Client: The site I want to bind is a greasy patch framed by charge. Its middle calls for nonpolar side chains, while acidic and polar groups around it penalize anything that buries them without a partner. The target is pyruvate formate lyase-activating protein, from the PVC group, and the starting binder is a 73-residue minibinder.

Target sequence: MTGRVFEIREFTLQDGPGIRTTVFFKGCPLRCAWCHNPEGQSFAKETLTRRDGTRVACGEDWTPDGLAAELLTNADIMAQSGGGITFSGGEPLAQADFLLALIDALRARPEAADVGLALETSGYCPSATYRRVVQRLDFVYQDLKLADATAFAKWCGGDLDVVRGNVAWLKASGVRHVFRVPCIPGVNDTAADRLAFRAWAHPSPVEFLPYNVAAGAKYAMLGRRYALMPICLDGNRVQAKPRP

Starting binder sequence: PSPEAAALMAAFEIVMSKAFLEVGPDDSGLVAAAIRRAQDAEGIPQDHKQFIMKVHDRMTAESRRNMKHELLG

Backbone model:
């Protein structure tokens, strides 16, 4: 059994508690217009073209044991800091069988005893898959992208009821978690939207993440067009506009 | 996270923020010296100083290894 990842990022501070190693899985069931990791949307291996014209491979296959060893390179630092490994990318739950085998391989290693396991997820997967994986984790960042079903279909290409079911289970599960809202002006960033996200997250904590003006840069590396207009830099009132 | 881990991370974040503001994020002897100056200025306990330097040294070694891999790949 192998899984496919496109990046392993060590010494991260923004992807959970402590100092972490974040692994980025290929494949995503959604096509969010503001995706920061477009190279993670397709499961297929791809070639990225950097600004200087150099080409790099995107997507590497790993066995569970091989990846577990690689992710634990700095296990001592992760354990001392209260950190660990964060599963991110596209959607890690799109490779759930591999992710479960990887968790088993990690837990089998003595150096992983105090290494936390965290997930960053859209929550867009079957409920049985969500529960099986999430119950194995120490911490979850669960995205709340849109609180309206029509808007979720339009901007992400999915059925919001799938996420709603998994969010409801997560809130009742006892698993430690934080909800995150990627703030996209013109899409989900009105005062009414913020109230809806807080109500949906209640009683769990929710973080509102500022819009990343550099989000379109990786699309050019893939030869793709970023669907949103570049963000205005003149303050808080920026409207993302879909391109026809 | 334990109180011990939280205290360690607070020290780490303060020291690294001060060091990078002083000399930028480039991994050079200038960054290491700035880290030591920030540790002394903030009165960081010896075990926290040792941890912070371990992280910096490990990051430097990982950065050098990753650069070699890209050139060879």
């Amino acid at each position: 059994m192998t899984g496919r990842v496109f990046e392993i990022r060590e010494f991260t501070l923004q992807d959970g508690p402590g100092i972490r190693t974040t692994v980025f899985f290929k494949g995503c069931p959604l096509r969010c217009a503001w995706c920061h990791n477009p190279e993670g949307q397709s499961f297929a291996k791809e070639t990225l073209t950097r600004r200087d014209g150099t080409r790099v491979a995107c997507g590497e296959d790993w066995t569970p044991d091989g990846l577990a060893a690689e992710l634990l390179t700095n296990a001592d630092i992760m354990a001392q800091s209260g950190g660990g490994i964060t599963f991110s990318g596209g959607e890690p739950l799109a490779q759930a069988d591999f992710l479960l085998a990887l968790i088993d391989a990690l837990r089998a290693r003595p150096e992983a005893a105090d290494v936390g396991l965290a997930l960053e997820t859209s929550g867009y997967c079957p409920s049985a898959t969500y529960r099986r994986v999430v119950q194995r984790l120490d911490f979850v960042y669960q995205d709340l992208k849109l609180a309206d079903a029509t808007a979720f279909a339009k901007w992400c290409g999915g059925d919001l009821d799938v996420v709603r079911g998994n969010v409801a289970w997560l809130k009742a599960s006892g698993v430690r978690h934080v909800f995150r809202v990627p703030c996209i002006p013109g899409v989900n960033d009105t005062a009414a939207d913020r109230l809806a996200f807080r109500a949906w997250a209640h009683p769990s904590p929710v973080e509102f993440l500022p819009y990343n003006v550099a989000a379109g840069a990786k699309y050019a590396m893939l030869g793709r067009r970023y669907a949103l207009m570049p963000i205005c830099l003149d303050g808080n009132r920026v409207q993302a506009k879909p391109r026809p | 996270p334990s109180p011990e881990a939280a205290a360690l991370m607070a020290a780490f974040e303060i020291v690294m923020s001060k060091a990078f503001l002083e000399v930028g994020p480039d991994d050079s002897g200038l960054v290491a010296a700035a880290i030591r100056r920030a540790q002394d200025a903030e009165g960081i306990p010896q075990d926290h100083k040792q941890f912070i330097m371990k992280v910096h040294d490990r990051m430097t070694a990982e950065s050098r290894r990753n650069m070699k891999h890209e050139l060879l790949g």

How does the starting design meet that patch?

Consultant: Every structure and every verdict here is computed; nobody has measured binding. In the model, the target's Phe11 and Ile19, on strands, and Ile77, on a helix, form the greasy center. Glu10, Asp76, Asn74 and Gln80 supply charge and polarity nearby. The binder lays Phe12 of its first helix on the target's Leu13 and Ile19, and Phe51 and Val55 of its third helix on the center. Lys54 and Arg58, also on helix 3, both pair with the target's Asp76. The starting design is the first reference.

Client: Take R58M/E70D. Arg58 packs on the target's Phe11, Asn74 and Ile77, hydrogen-bonds to Asn74 and pairs with Asp76. Glu70, on helix 4, forms a salt bridge with the target's Arg50. Gain, loss or no change?

Consultant: A large predicted loss, so the reference stays. The model gives no trustworthy placement for either new side chain. Methionine cannot pair with Asp76, which may contribute, but the two edits came together.

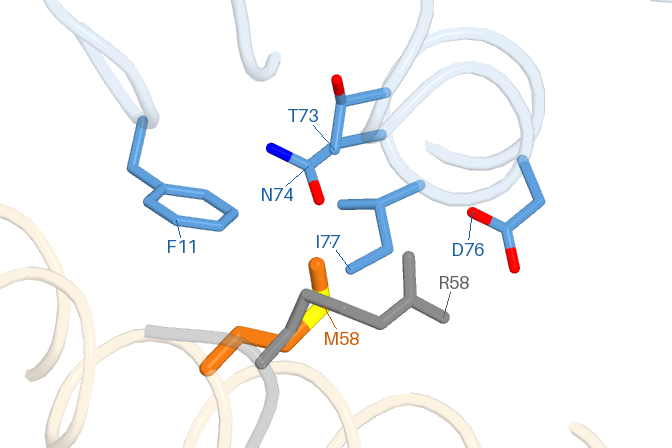
R58M in close-up, with the old side chain in gray, the new one in orange and target residues including Phe11, Asn74, Asp76 and Ile77 in blue. Each close-up shows one of several predicted models, with close polar atoms joined by dashes; the discussion ignores those that don't recur across predictions.

Client: Next, P1W/V55L/R58Q. Pro1, in the loop at the start of the chain, only grazes the target's Arg176. Val55 packs on Phe11, Ile19 and Ile77, and Arg58 has the contacts you know. How does this variant compare with the reference in affinity?

Consultant: It is predicted to fall far short, and the reference is unchanged. Again the new contacts can't be read with confidence. Glutamine is polar but uncharged, so it too gives up the pairing with Asp76; how much the other two edits matter is unclear.

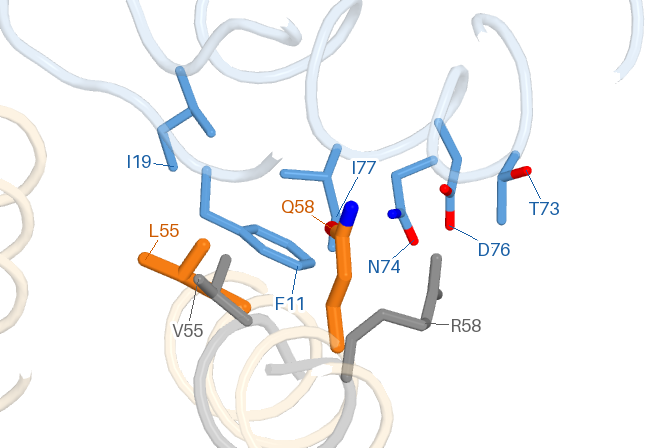
R58Q and V55L, with the variant laid onto the earlier design's pose, near the target's Phe11, Ile19, Asp76 and Ile77.

Client: Is F12W/F51M/M59Q an upgrade? Phe12 covers the target's Leu13 and Ile19, Phe51 covers Ile19, Ile77 and Gln80, and Met59, in the loop after helix 3, sits on Phe11.

Consultant: No, it's a steep downgrade by prediction, and the reference holds. No reliable contacts emerge for the three new residues. They replace three nonpolar contacts at once, so the loss can't be assigned to any one of them.

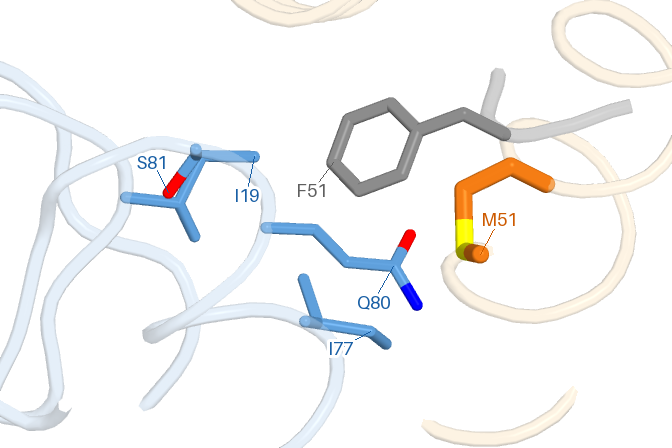
F51M beside the target's Ile19, Ile77, Gln80 and Ser81.

Client: What outcome would you anticipate for P1T/R58W/E62M? Glu62, on helix 4, packs on the target's Phe11 but lies close to Glu10, a like charge.

Consultant: A decline, plainly predicted though not among the largest, and the reference stays. Trp58 touches more of the target than arginine did, including Phe11, Ile19 and Ile77, and hydrogen-bonds to Glu10. Met62 packs on Glu10 and Phe11, while Thr1 makes only glancing contact. Meanwhile Phe12 and Phe51 lose Ile19, and Val55 loses Ile77. A likely factor is that tryptophan, for all its surface, has no charge to offer Asp76.

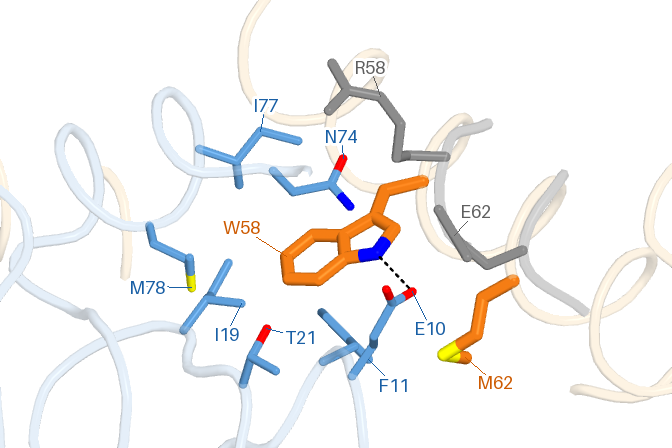
R58W and E62M around the target's Glu10, Phe11, Asn74 and Ile77.

Client: Now a single edit, F51L, at the phenylalanine resting on the target's Ile19, Ile77 and Gln80. Is it a gain-of-affinity substitution?

Consultant: No, predicted affinity drops sharply, and the reference keeps its phenylalanine. The model no longer places the residue with confidence. Because this edit stands alone, the loss belongs to it. Leucine is also nonpolar, so greasiness alone seems insufficient; the size or aromatic character of the ring probably matters.

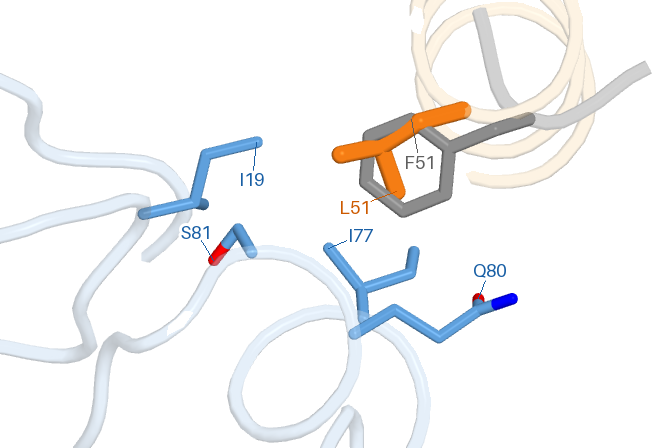
F51L beside the target's Ile19, Ile77, Gln80 and Ser81.

Client: With A5V, is binding tightened or loosened? Ala5, on helix 1, packs on the target's Ser81.

Consultant: Loosened, by the model's reckoning, so alanine remains in the reference. The binder's pose shifts and Val5 has no lasting contact with the target. The likely reason is bulk: the added methyl groups may not fit where alanine sat close to Ser81.

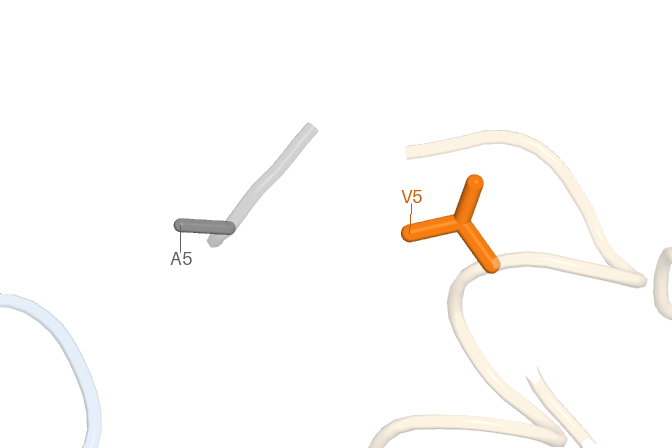
A5V, with the old binder laid onto the new pose; no target residue lies close enough to be drawn.

Client: F12L/F51M/M59Y revisits three positions, whose old residues cover Leu13 and Ile19, Ile19 with Ile77 and Gln80, and Phe11. Gain, loss or no change?

Consultant: Loss, and the prediction makes it a large one. The reference stands. None of the new contacts is dependable. F51L alone was costly, so losing the ring at 51 is a plausible contributor, but this variant can't separate it from the other two.

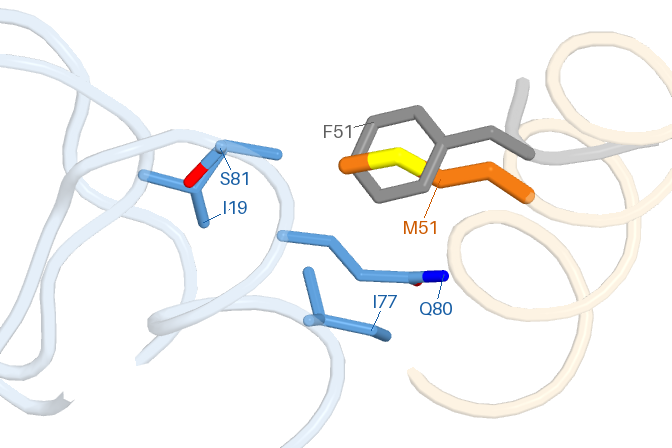
F51M, here alongside F12L and M59Y, near the target's Ile19, Ile77 and Gln80.

Client: I'd like to know how P1M/E13K/E62R compares with the reference. Pro1 barely reaches the target, Glu13 on helix 1 has no steady contact, and Glu62 packs on Phe11 near the like-charged Glu10.

Consultant: It is predicted to outperform the reference, and it becomes the new one. Met1 now packs on the target's Pro17. Arg62 forms a salt bridge with Glu10 and packs on Phe11 and Thr73. Lys13 still touches nothing steadily, and Val55 gives up Phe11. The new contacts are chemically sensible, but the gain belongs to the set, not to any one edit.

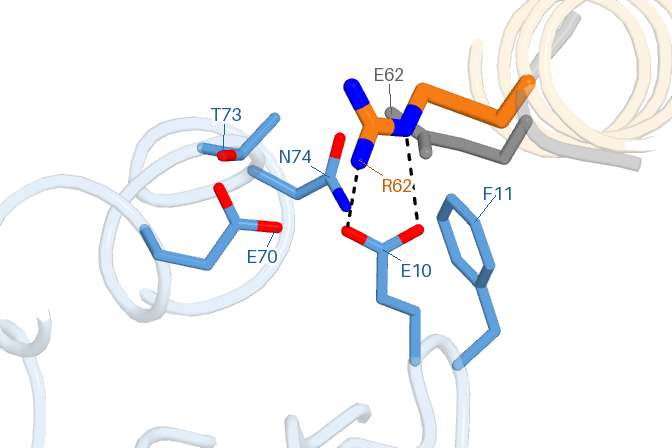
E62R near the target's Glu10, Phe11 and Thr73.

Client: Against that new reference, is R58E an upgrade? Arg58 now packs on Phe11 and Ile77, hydrogen-bonds to Asn74 and pairs with Asp76.

Consultant: No, a predicted downgrade, so arginine stays. Glu58 still packs on Phe11 and Ile77 but loses both polar contacts, and Lys54 drops its hydrogen bond to Gln80. Val55 regains Phe11, which does not make up the difference. Here the edit is isolated, and the inference is simple: a negative side chain cannot pair with the negative Asp76.

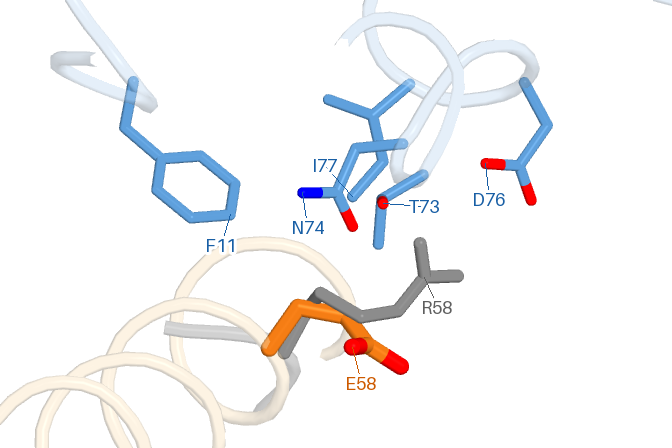
R58E near the target's Phe11, Asn74, Asp76 and Ile77.

Client: What would you anticipate for S17T/L30E? Ser17 is on helix 1 and Leu30 on helix 2, and neither has a steady contact with the target.

Consultant: An improvement, by prediction, and both edits are carried into the new reference. Thr17 and Glu30 still don't touch the target. The changes appear on helix 4, where Met67 now packs on the target's Leu13 and the side chain of Glu70 hydrogen-bonds to Leu13's backbone. How two distant edits would bring that about, the contacts don't say.

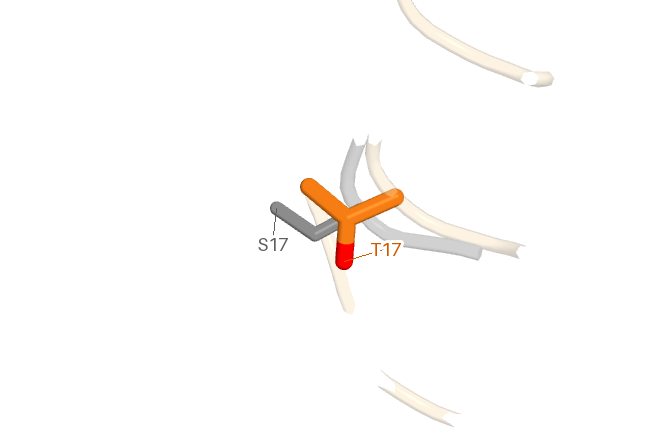
S17T on helix 1, with no target residue close enough to be drawn.

Client: R62E puts glutamate back at 62, where arginine pairs with the target's Glu10 and packs on Thr73. Is it a gain-of-affinity substitution?

Consultant: Yes, predicted affinity improves, and this variant is the new reference. That is awkward for a simple charge argument, because the salt bridge goes and Glu62 ends up near another acid, the target's Glu7. The listed contacts don't explain the gain. They do caution against crediting Arg62 for the earlier one.

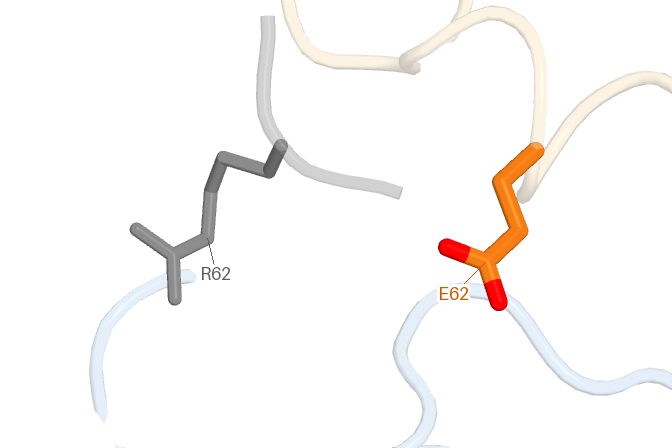
R62E, with the old binder laid onto the new pose; no target residue is close enough to be drawn.

Client: With F12N/E70T, is binding tightened or loosened? Phe12 packs on Leu13 and Ile19. Glu70 now packs on the target's Thr12, Leu13 and Gln14, its side chain hydrogen-bonds to the backbone of Leu13 and Gln14, and its own backbone hydrogen-bonds to Gln14, all despite the nearby Asp15.

Consultant: Loosened, and by a wide margin in the prediction; the reference stays. The pose shifts, Asn12 finds no steady contact, and Thr70 barely meets Arg50. Met67 also leaves Phe11 and Leu13. A polar asparagine is a poor match for a greasy contact, but Glu70 went at the same time, so the blame is shared.

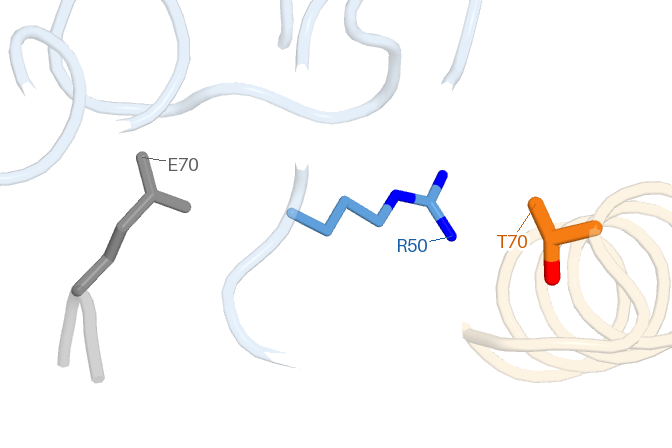
E70T, with the old binder laid onto the new pose, near the target's Arg50.

Client: F12L/F51V/E70N trims both phenylalanines and swaps the glutamate for its uncharged relative. The old contacts are as before. Gain, loss or no change?

Consultant: A large loss is predicted, with no change of reference. Leu12 keeps Ile19 but not Leu13, Val51 keeps only Gln80, and Asn70 keeps only Gln14, including the hydrogen bond from its own backbone. Smaller nonpolar side chains probably cover less of the patch, though the share of each edit is unknown.

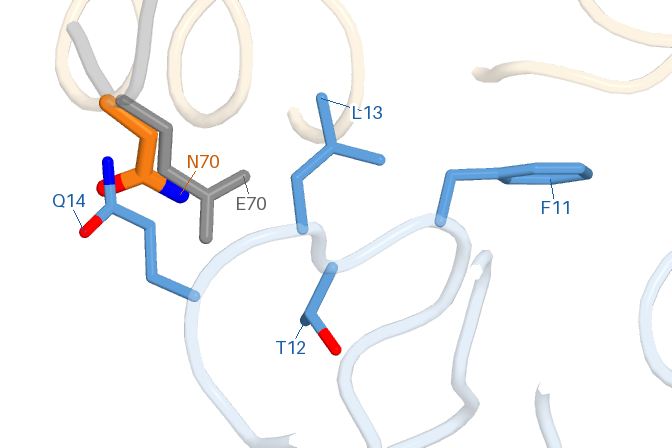
E70N near the target's Phe11, Thr12, Leu13 and Gln14.

Client: Then E70S by itself, at the glutamate that holds the 12 to 14 stretch of the target. How does it compare with the reference?

Consultant: It falls far short in the prediction, and Glu70 stays. The pose shifts, Ser70 has no steady contact, and Met67 loses Phe11 and Leu13. This one isolates the position. Serine is probably too short to replace the hydrogen bonds that glutamate's side chain made to the loop's backbone.

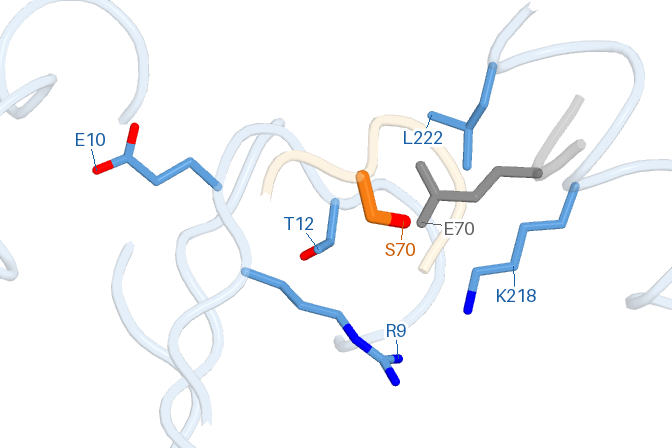
E70S, with the old binder laid onto the new pose, near the target's Arg9, Glu10 and Thr12.

Client: Is D27N/E30A/M59A an upgrade? Asp27, in a loop, and Glu30 have no steady contact, while Met59 packs on Phe11.

Consultant: No, a severe downgrade as modelled, and the reference is kept. Ala59 still reaches Phe11, but the pose shifts, Met67 loses Phe11 and Leu13, and Glu70 loses its packing on Gln14. Alanine offers much less nonpolar surface than methionine, a possible cause that the two companion edits leave unproven.

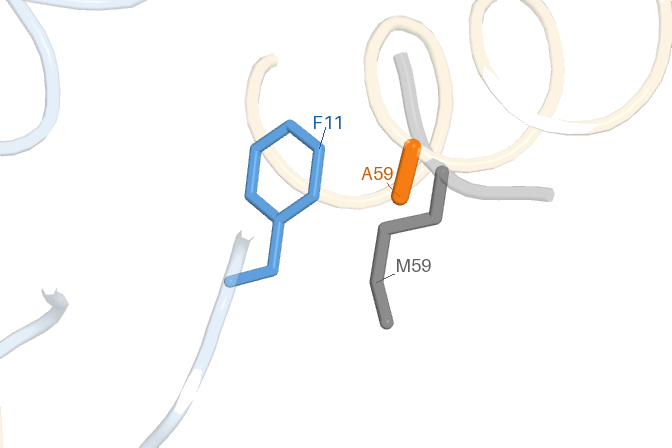
M59A beside the target's Phe11.

Client: If you tried L21R/E30L/S63D, what would you anticipate? Leu21 on helix 1 and Glu30 don't touch the target steadily, and Ser63 on helix 4 only brushes Glu10 and Phe11.

Consultant: Essentially no change is expected, so the reference stays. Arg21 and Leu30 remain clear of the target. Asp63 packs on Phe11 but sits close to Glu10, a like charge, so a contact gained and a repulsion added may roughly cancel.

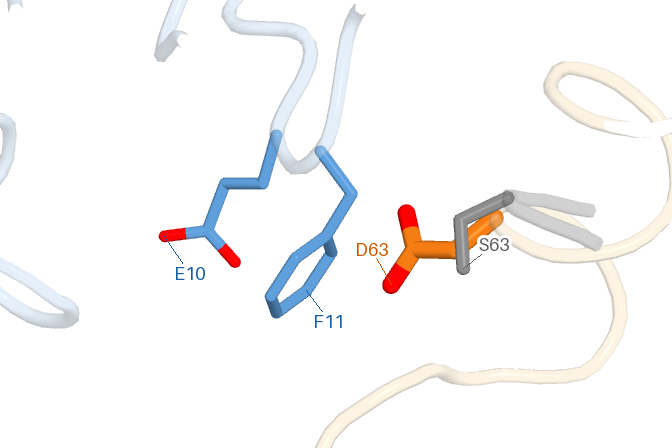
S63D near the target's Glu10 and Phe11.

Client: So which design finishes on top, and what separates it from the start?

Consultant: The reference set by R62E, predicted to be far better than the start. It carries P1M, E13K, S17T and L30E, with Glu62 back as it began.

Best binder sequence: MSPEAAALMAAFKIVMTKAFLEVGPDDSGEVAAAIRRAQDAEGIPQDHKQFIMKVHDRMTAESRRNMKHELLG

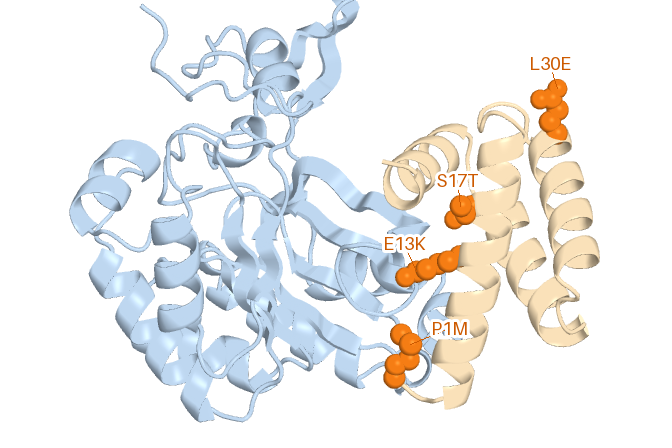
The whole final complex, with the target in pale blue, the binder in pale orange and the side chains that differ from the start as orange spheres.

Client: What, then, does this target want from a binder?

Consultant: The predictions favor a phenylalanine at 51 over the target's Ile19 and Ile77; leucine alone costs a great deal, and variants with methionine or valine there also fail. They favor arginine at 58, facing Asp76 and Asn74: glutamate alone is worse, and methionine, glutamine and tryptophan all appear in losing sets. They favor glutamate at 70, whose side chain reaches the backbone of Leu13 and Gln14; serine alone is a large loss, and aspartate, threonine and asparagine do no better in company. Position 5 should stay small beside Ser81.

Phe12 and Met59 look worth keeping as nonpolar cover for Leu13, Ile19 and Phe11, but their replacements were never tried alone. Met1 on Pro17 is promising with the same doubt. Position 62 gives no clean charge rule, since both arginine and the returning glutamate arrived with gains. What to avoid is clearer: shrinking the ring at 51, putting a negative charge opposite Asp76, adding bulk at 5, or shortening the side chain at 70.